A phenylalanine in an acidic loop is the only aromatic residue at this site on the target, a DUF177 domain-containing protein. Leucine-bearing loops and a partly charged helix make up most of the remaining surface.

Target sequence: MFSRVPRLGLSSRVRDPFVNIDIGSILAGQVAELPISGRVPVEAFEDVTFAQPGEVDLTVSRAAQGILLRGRVRVHGEGCCSRCLEPVAVDLDEEVDEAIVPESEEQRDPLALDNVLSGTVLDVDDLVRQTVDAALPLRLICKEDCAGLCPRCGANRNDGACACIEEESDGQS

The starting minibinder, 79 residues long: MKILIKAVLRKNPDGGFILFIKDRNGEITVPNKPDLLELLKKAKTKKEAYRLARRIAKEYIIEKYGPEDDKIRIKIKLN

Modelled complex:
């Protein structure tokens, strides 16, 4: 049951603030589906901050070799344009549709890049973080044709010509 | 159309973290970012390690795939 905003003060002193959900009943075939709904804190990430918890609305079901996660993750953050440094809204509403194979204790390939369960425990905080990571562009840009800052004086070229009209920009985009 | 590059961040038993990236051809590599990798080996928390790992992966991808980097996304698995 994922029904409240997690806090470290929930009488837990463990190192990780991640939310963990036991899905053993799904893996054992005792339950067909398990809904997971709630709000999960989203840690600041690069220059993007999230003042509100992310919204998670997922269903876990049995898949051929593990589980199937389906649903949506919604986060609302703010970052900075990489060209002009103005604030940029980061509003993500991402579909999750992933088949996850349980990791065996005999898992032998430390370089495996697959997303796996830890035993019967689904790490929802890690899932949200990975979903946000996959949705974020490598560079945030406020608009497609952002002119950026003048390399000489720092003026925002989107607001008009800067006073440095006799010099060529040594940046090309 | 987005292209997803996957990476793995693993904690060493002795402390610190290691980053591996699976490129578009499926090959596993360690990014050639020695200064940042050294900081990653000294990272003390998962939060710090993750921030460094994404920076390393981002710089690697920008250098390797340049013109297409606006279509590339990164997914980092924490172990």

All structures and binding effects here come from evaluating modelled interfaces, and none is measured. Each candidate is built on the working design, the best so far, and its swaps carry forward only if it ranks higher.

## Candidate 1

Y50W, K58L and D69T together are predicted to weaken binding. Originally, the binder's Tyr50 hydrogen-bonds to the target's Asp133, while its Lys58 and Asp69 form salt bridges with the target's Glu46 and Arg139. The swaps remove the hydroxyl and both charges, a plausible cost, though the variant has no reliable pose to inspect.

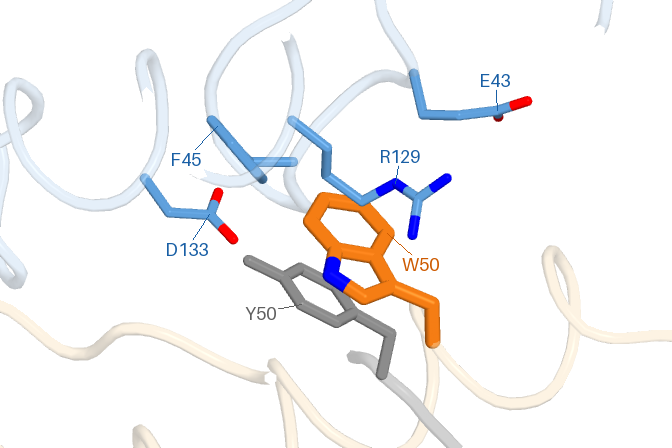
Y50W is shown with the old side chain gray, the new one orange, and the target's Glu43, Phe45, Arg129 and Asp133 blue. Only one of the repeated predictions is pictured each time, with dashes for its possible hydrogen bonds; a bond that most other predictions lack is treated as absent in the text.

## Candidate 2

With L4Q and Y50L, the design ranks lower. Glutamine makes a nonpolar contact with the target's Ala134 polar, and leucine cannot hydrogen-bond to its Asp133. Either could matter, and the model cannot place this binder with confidence.

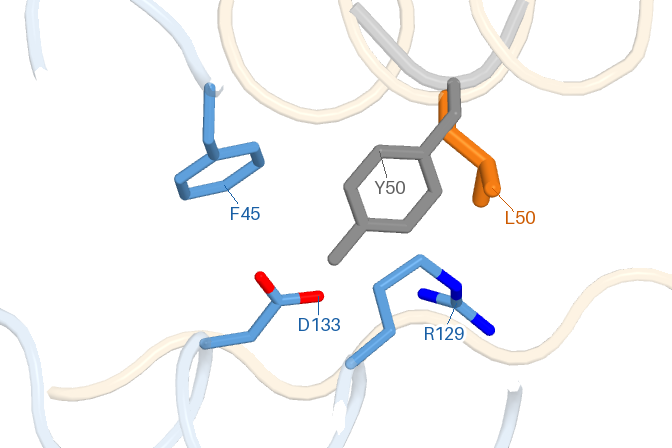
Y50L is laid onto the earlier pose beside the target's Phe45, Arg129 and Asp133.

## Candidate 3

K6N and K71R are predicted to strengthen binding greatly, and both enter the working design. On the binder's first strand, Lys6 rests against the target's Leu113, which the shorter asparagine only grazes. Binder loop position 71 has no lasting contact with either side chain.

The gains appear elsewhere. The binder's Lys46 pairs with the target's Asp126, its Glu68 replaces its Asp69 as the partner of the target's Arg139, and its Leu78 backbone hydrogen-bonds to the target's Asn115. The benefit may be indirect, and neither swap can be credited alone.

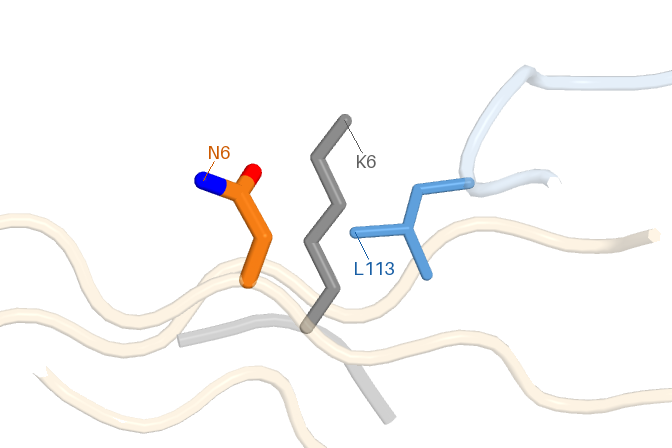
K6N is shown beside the target's Leu113.

## Candidate 4

Y50H, E68M and R73K make binding far less likely, by the model, and leave the pose uncertain. Methionine cannot keep the binder's Glu68 salt bridges to the target's Arg83 and Arg139. Histidine may fall short of the target's Asp133, and lysine may not reproduce arginine's fit along target residues Ala134 to Pro137.

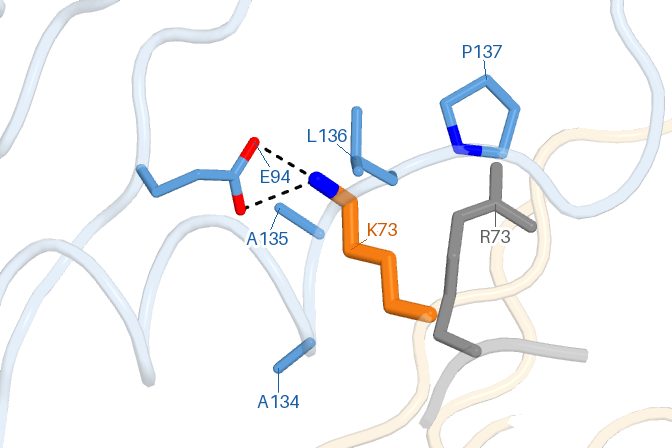
R73K is shown with the target's Glu94 and Ala134 to Pro137.

## Candidate 5

The combination of K46Q, D70E and K75Q ranks lower. The glutamines give up salt bridges from binder position 46 to the target's Asp123 and Asp126, and from position 75 to the target's Glu98. The binder's longer Glu70 also approaches the target's Glu144, so poorer charge matching is a reasonable explanation.

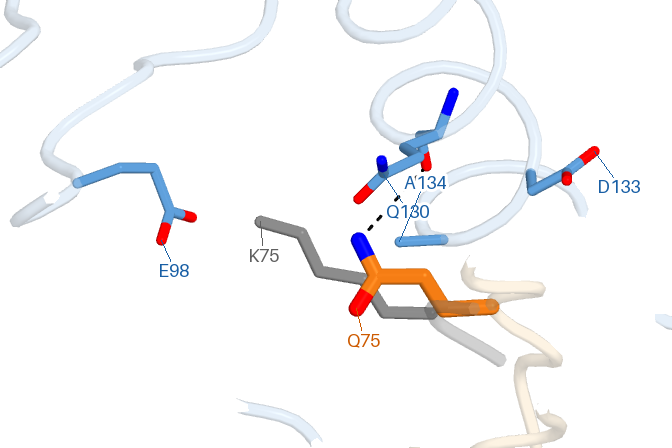
K75Q appears among the target's Glu98, Gln130, Asp133 and Ala134.

## Candidate 6

Predicted binding weakens sharply with N12L, I76Y and L78E. Beforehand, the binder's Asn12 has no stable contact, its Ile76 brushes the target's Gln130, and its Leu78 backbone bonds to the target's Asn115 and Val116. Added bulk and charge may unseat this last strand, but no dependable pose shows it.

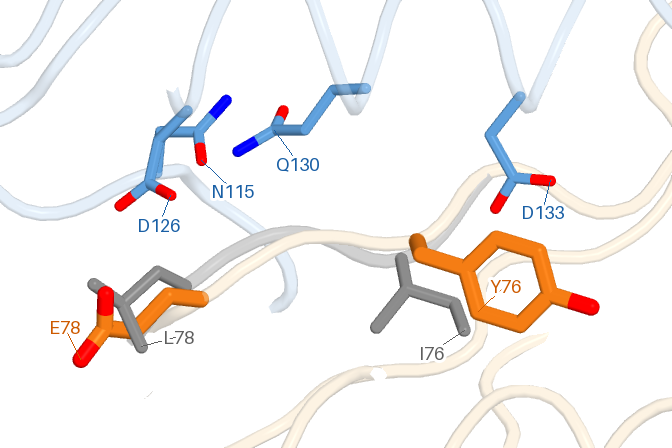
L78E and I76Y are overlaid on the earlier pose near the target's Asn115, Asp126, Gln130 and Asp133.

## Candidate 7

D70E with N79R ranks lower. The binder's Glu70 again sits near the target's like-charged Glu144. At the binder's terminus, arginine loses asparagine's hydrogen bonding to the target's Arg108 and picks up the target's Ala112 backbone. The salt bridge to the target's Asp126 also disappears, so the cost may be spread out.

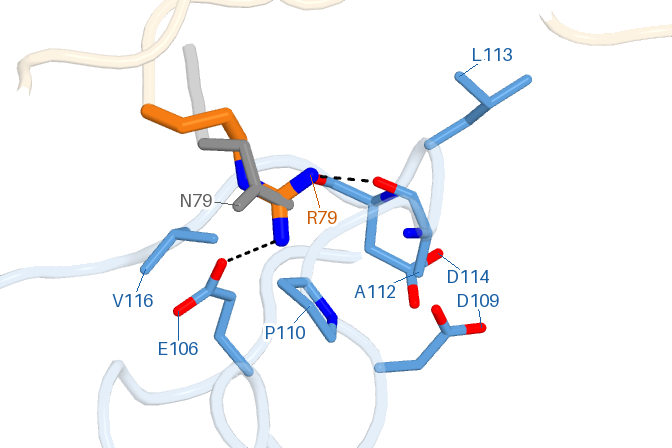
N79R is shown with target residues including Ala112, Asp114 and Val116.

## Candidate 8

R10Q, R73K and K75Q rank far lower, without a trustworthy pose. Replacing the binder's Arg10 removes a like charge near the target's Arg108, which ought to help. However, K75Q forfeits the bridge to the target's Glu98, and R73K risks a hydrogen bond to the target's Ala135 backbone. R73K also appears in candidate 4, making it a suspect.

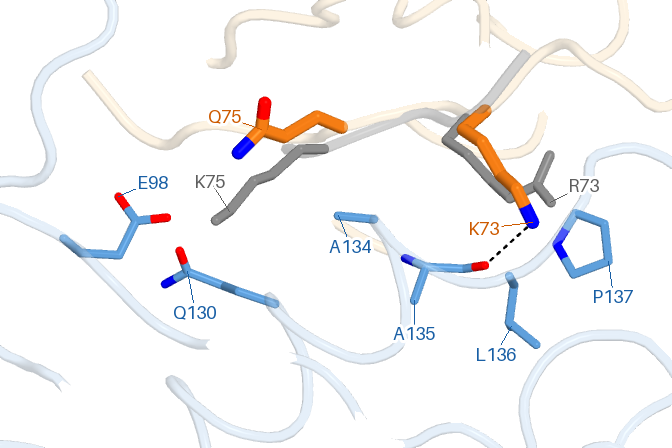
R73K and K75Q are drawn with the target's Glu98, Gln130 and Ala134 to Pro137.

## Candidate 9

By the model, K2M, I28A and P67A make the design less likely to bind. Binder positions 2 and 67 have only marginal contacts to lose. On the third strand, trimming Ile28 moves its contact from the target's Leu113 to Leu111, and the binder's Val8 also leaves Leu113. Thinner nonpolar cover for this loop may contribute.

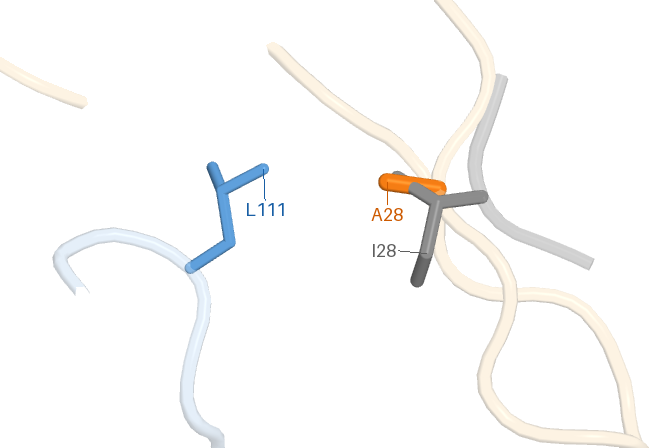
I28A is shown near the target's Leu111, with the old binder laid onto the new pose.

## Candidate 10

R10Q, F20H and K75L rank higher and join the working design. The pose shifts. The binder's Gln10 lies against the target's Pro110, giving up arginine's hydrogen bond there but also its like-charge encounter with the target's Arg108. On the second strand, the binder's His20 meets the target's Leu111, where phenylalanine had no steady contact.

The binder's Leu75 trades the bridge to the target's Glu98 for packing against Gln130 and Asp133 on the target's helix. Better packing and less repulsion plausibly outweigh the lost polar contacts, though the swaps cannot be separated.

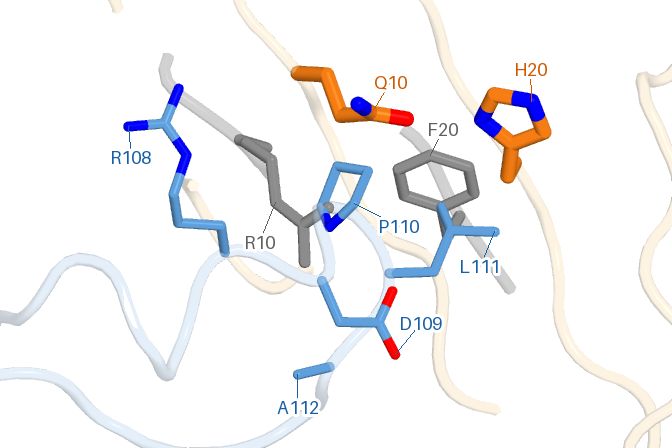
R10Q and F20H are shown along the target's Arg108 to Ala112.

## Candidate 11

R54N and K77I are predicted to weaken binding severely. From its second helix, the binder's Arg54 lies against the target's Phe45 and bridges its Glu46 and Asp133. The binder's Lys77 hydrogen-bonds to the target's Asn115, Gln130 and Leu113 backbone. Short, neutral asparagine and nonpolar isoleucine are poor substitutes, and no convincing pose emerges.

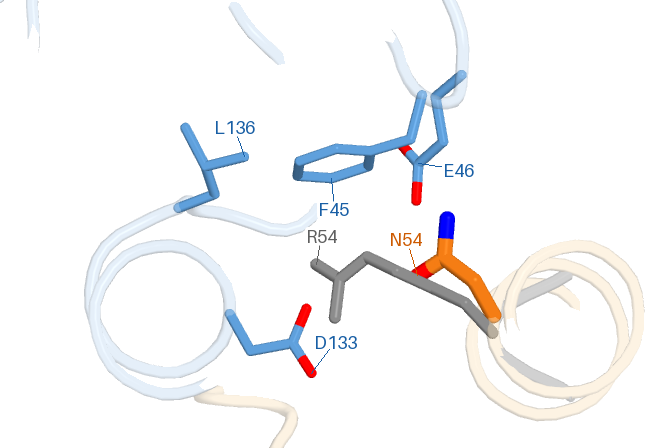
R54N is laid onto the earlier pose among the target's Phe45, Glu46, Asp133 and Leu136.

## Candidate 12

With K58R, R73Y and K77V, the design ranks far lower and cannot be placed reliably. Valine lacks the amine that the binder's Lys77 uses for hydrogen bonding, and tyrosine reshapes the contact around the target's Ala135. Arginine keeps the charge at binder position 58 but may fit differently between the target's Glu46 and Leu138.

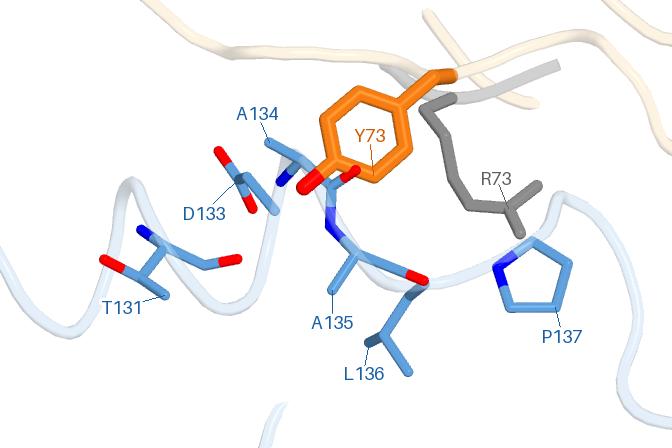
R73Y is overlaid on the earlier pose beside the target's Thr131 and Asp133 to Pro137.

## Candidate 13

The model finds binding much less likely after L4Y, R54H and P67E. Tyrosine may crowd the target's Ala134, and glutamate replaces a rigid proline resting on the target's Arg139. Histidine, short and mostly neutral, probably cannot span the target's Glu46 and Asp133. The new contacts are unresolved.

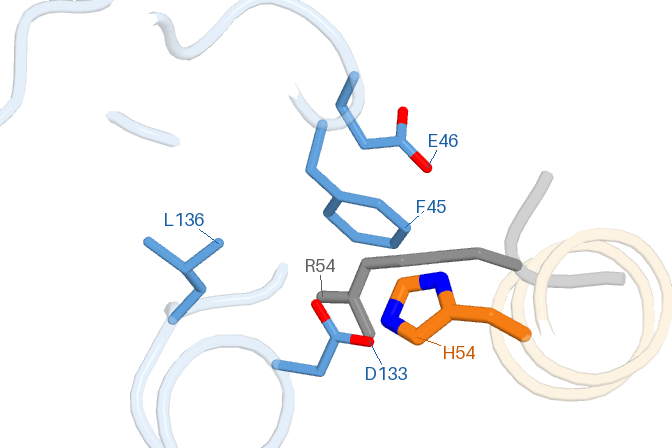
R54H is shown with the target's Phe45, Glu46, Asp133 and Leu136.

## Candidate 14

R54K plus I76K ranks far lower, with no settled pose. Lysine retains the charge of the binder's Arg54 but lacks its flat guanidinium, which suits an aromatic ring flanked by acids. I76K could also be responsible, since it adds positive charge where the binder's backbone bonds to the target's Arg129 and Asp133.

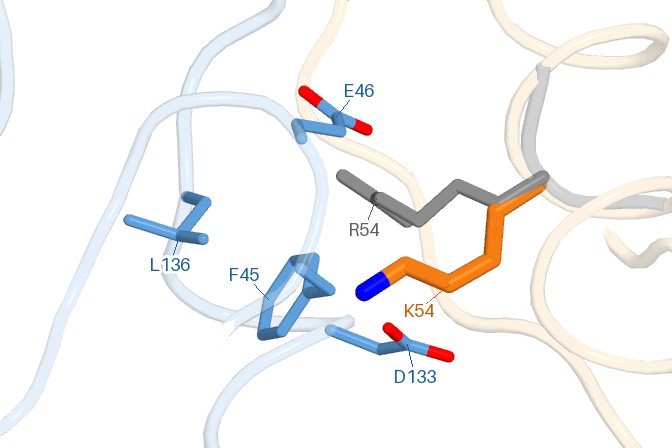
R54K is placed on the earlier pose near the target's Phe45, Glu46, Asp133 and Leu136.

## Candidate 15

L4W, K22A and I74E greatly weaken predicted binding. Tryptophan adds bulk by the target's Ala134, alanine removes a side chain reaching the target's Leu111 and Leu113, and glutamate replaces a nonpolar partner of the target's Leu138. Each looks costly, but the pose is too uncertain to tell.

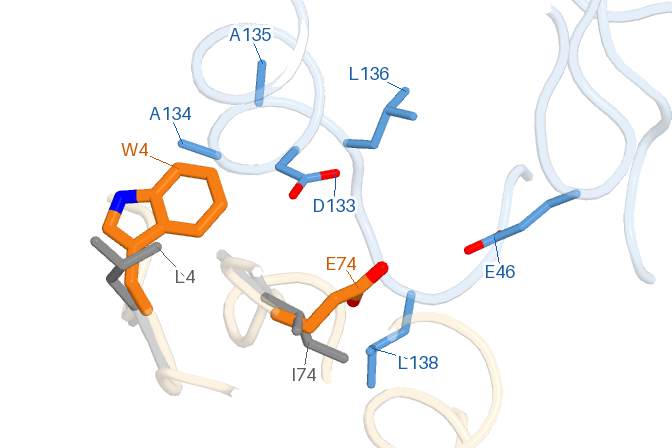
I74E and L4W are overlaid on the earlier pose with target residues including Ala134 and Leu138.

## Candidate 16

Y50L, E68D and L75K rank far lower. The binder's Leu50 still touches the target's Arg129 but loses tyrosine's packing and hydrogen bond with the target's Asp133. Binder position 68 switches from the target's Arg83 to Arg139, and the restored Lys75 meets the target's Leu113 and Gln130 without regaining Glu98. Binder residues 76 to 78 also lose contacts with the target's helix, suggesting a looser last strand.

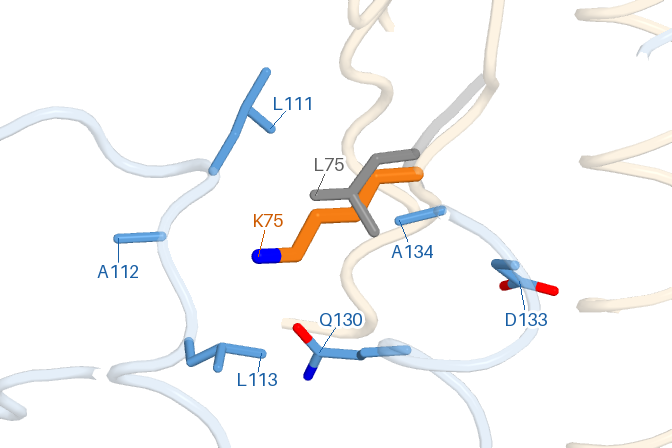
L75K is shown with target residues including Leu113, Gln130 and Asp133.

## Candidate 17

K2N and K77T leave the design far less likely to bind, by the model. Asparagine cannot keep the binder's Lys2 salt bridge to the target's Glu94, and threonine is probably too short to link the target's Asn115 and Gln130. No reliable pose is available to check this.

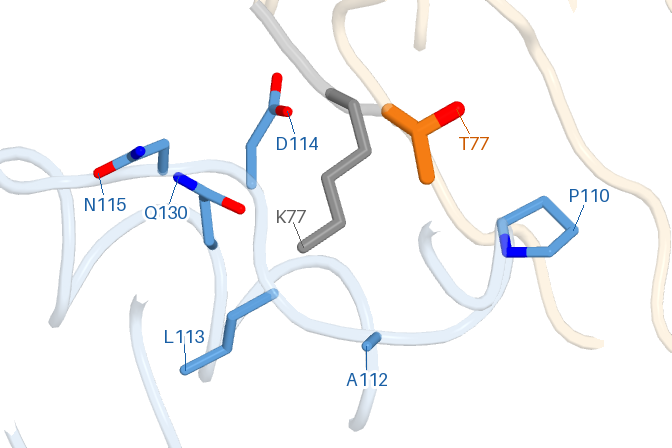
K77T appears with target residues including Leu113, Asn115 and Gln130.

## What the target wants

The best design is candidate 10, which carries K6N, R10Q, F20H, K71R and K75L. It ranks far above the start, with a confidently predicted interface.

Final sequence: MKILINAVLQKNPDGGFILHIKDRNGEITVPNKPDLLELLKKAKTKKEAYRLARRIAKEYIIEKYGPEDDRIRILIKLN

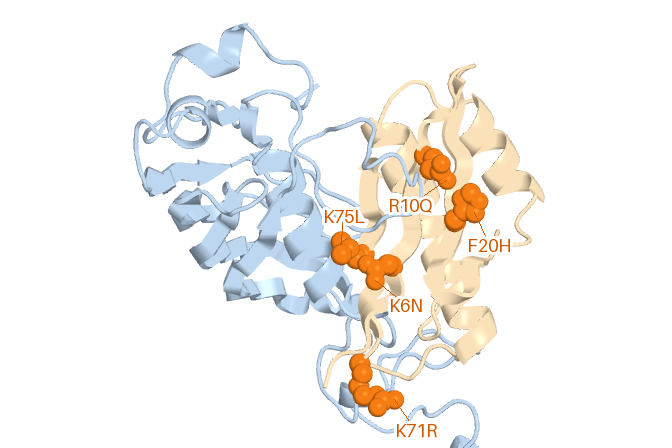
The final complex has the target in pale blue, the binder in pale orange, and side chains changed from the start as orange spheres.

On the binder's second helix, the predictions favor Tyr50, Arg54 and Lys58: a hydrogen-bonding aromatic and long positive side chains facing the target's Phe45, Glu46 and Asp133. On the last strand they favor Arg73 and Lys77 as long hydrogen-bond donors, with nonpolar Ile74 against the target's Leu138 and Leu75 against its helix. Opposite the target's Pro110 to Leu113 loop, they favor a set with neutral Asn6, Gln10 and His20 alongside Lys22 and Ile28.

The predictions disfavor replacing binder residues 50, 54, 73 or 77, putting large aromatics at 4, introducing acids at 74 or 78, and lengthening the acid at 70. Because every candidate combines swaps, these preferences are inferred from patterns and are best supported where the same position recurs.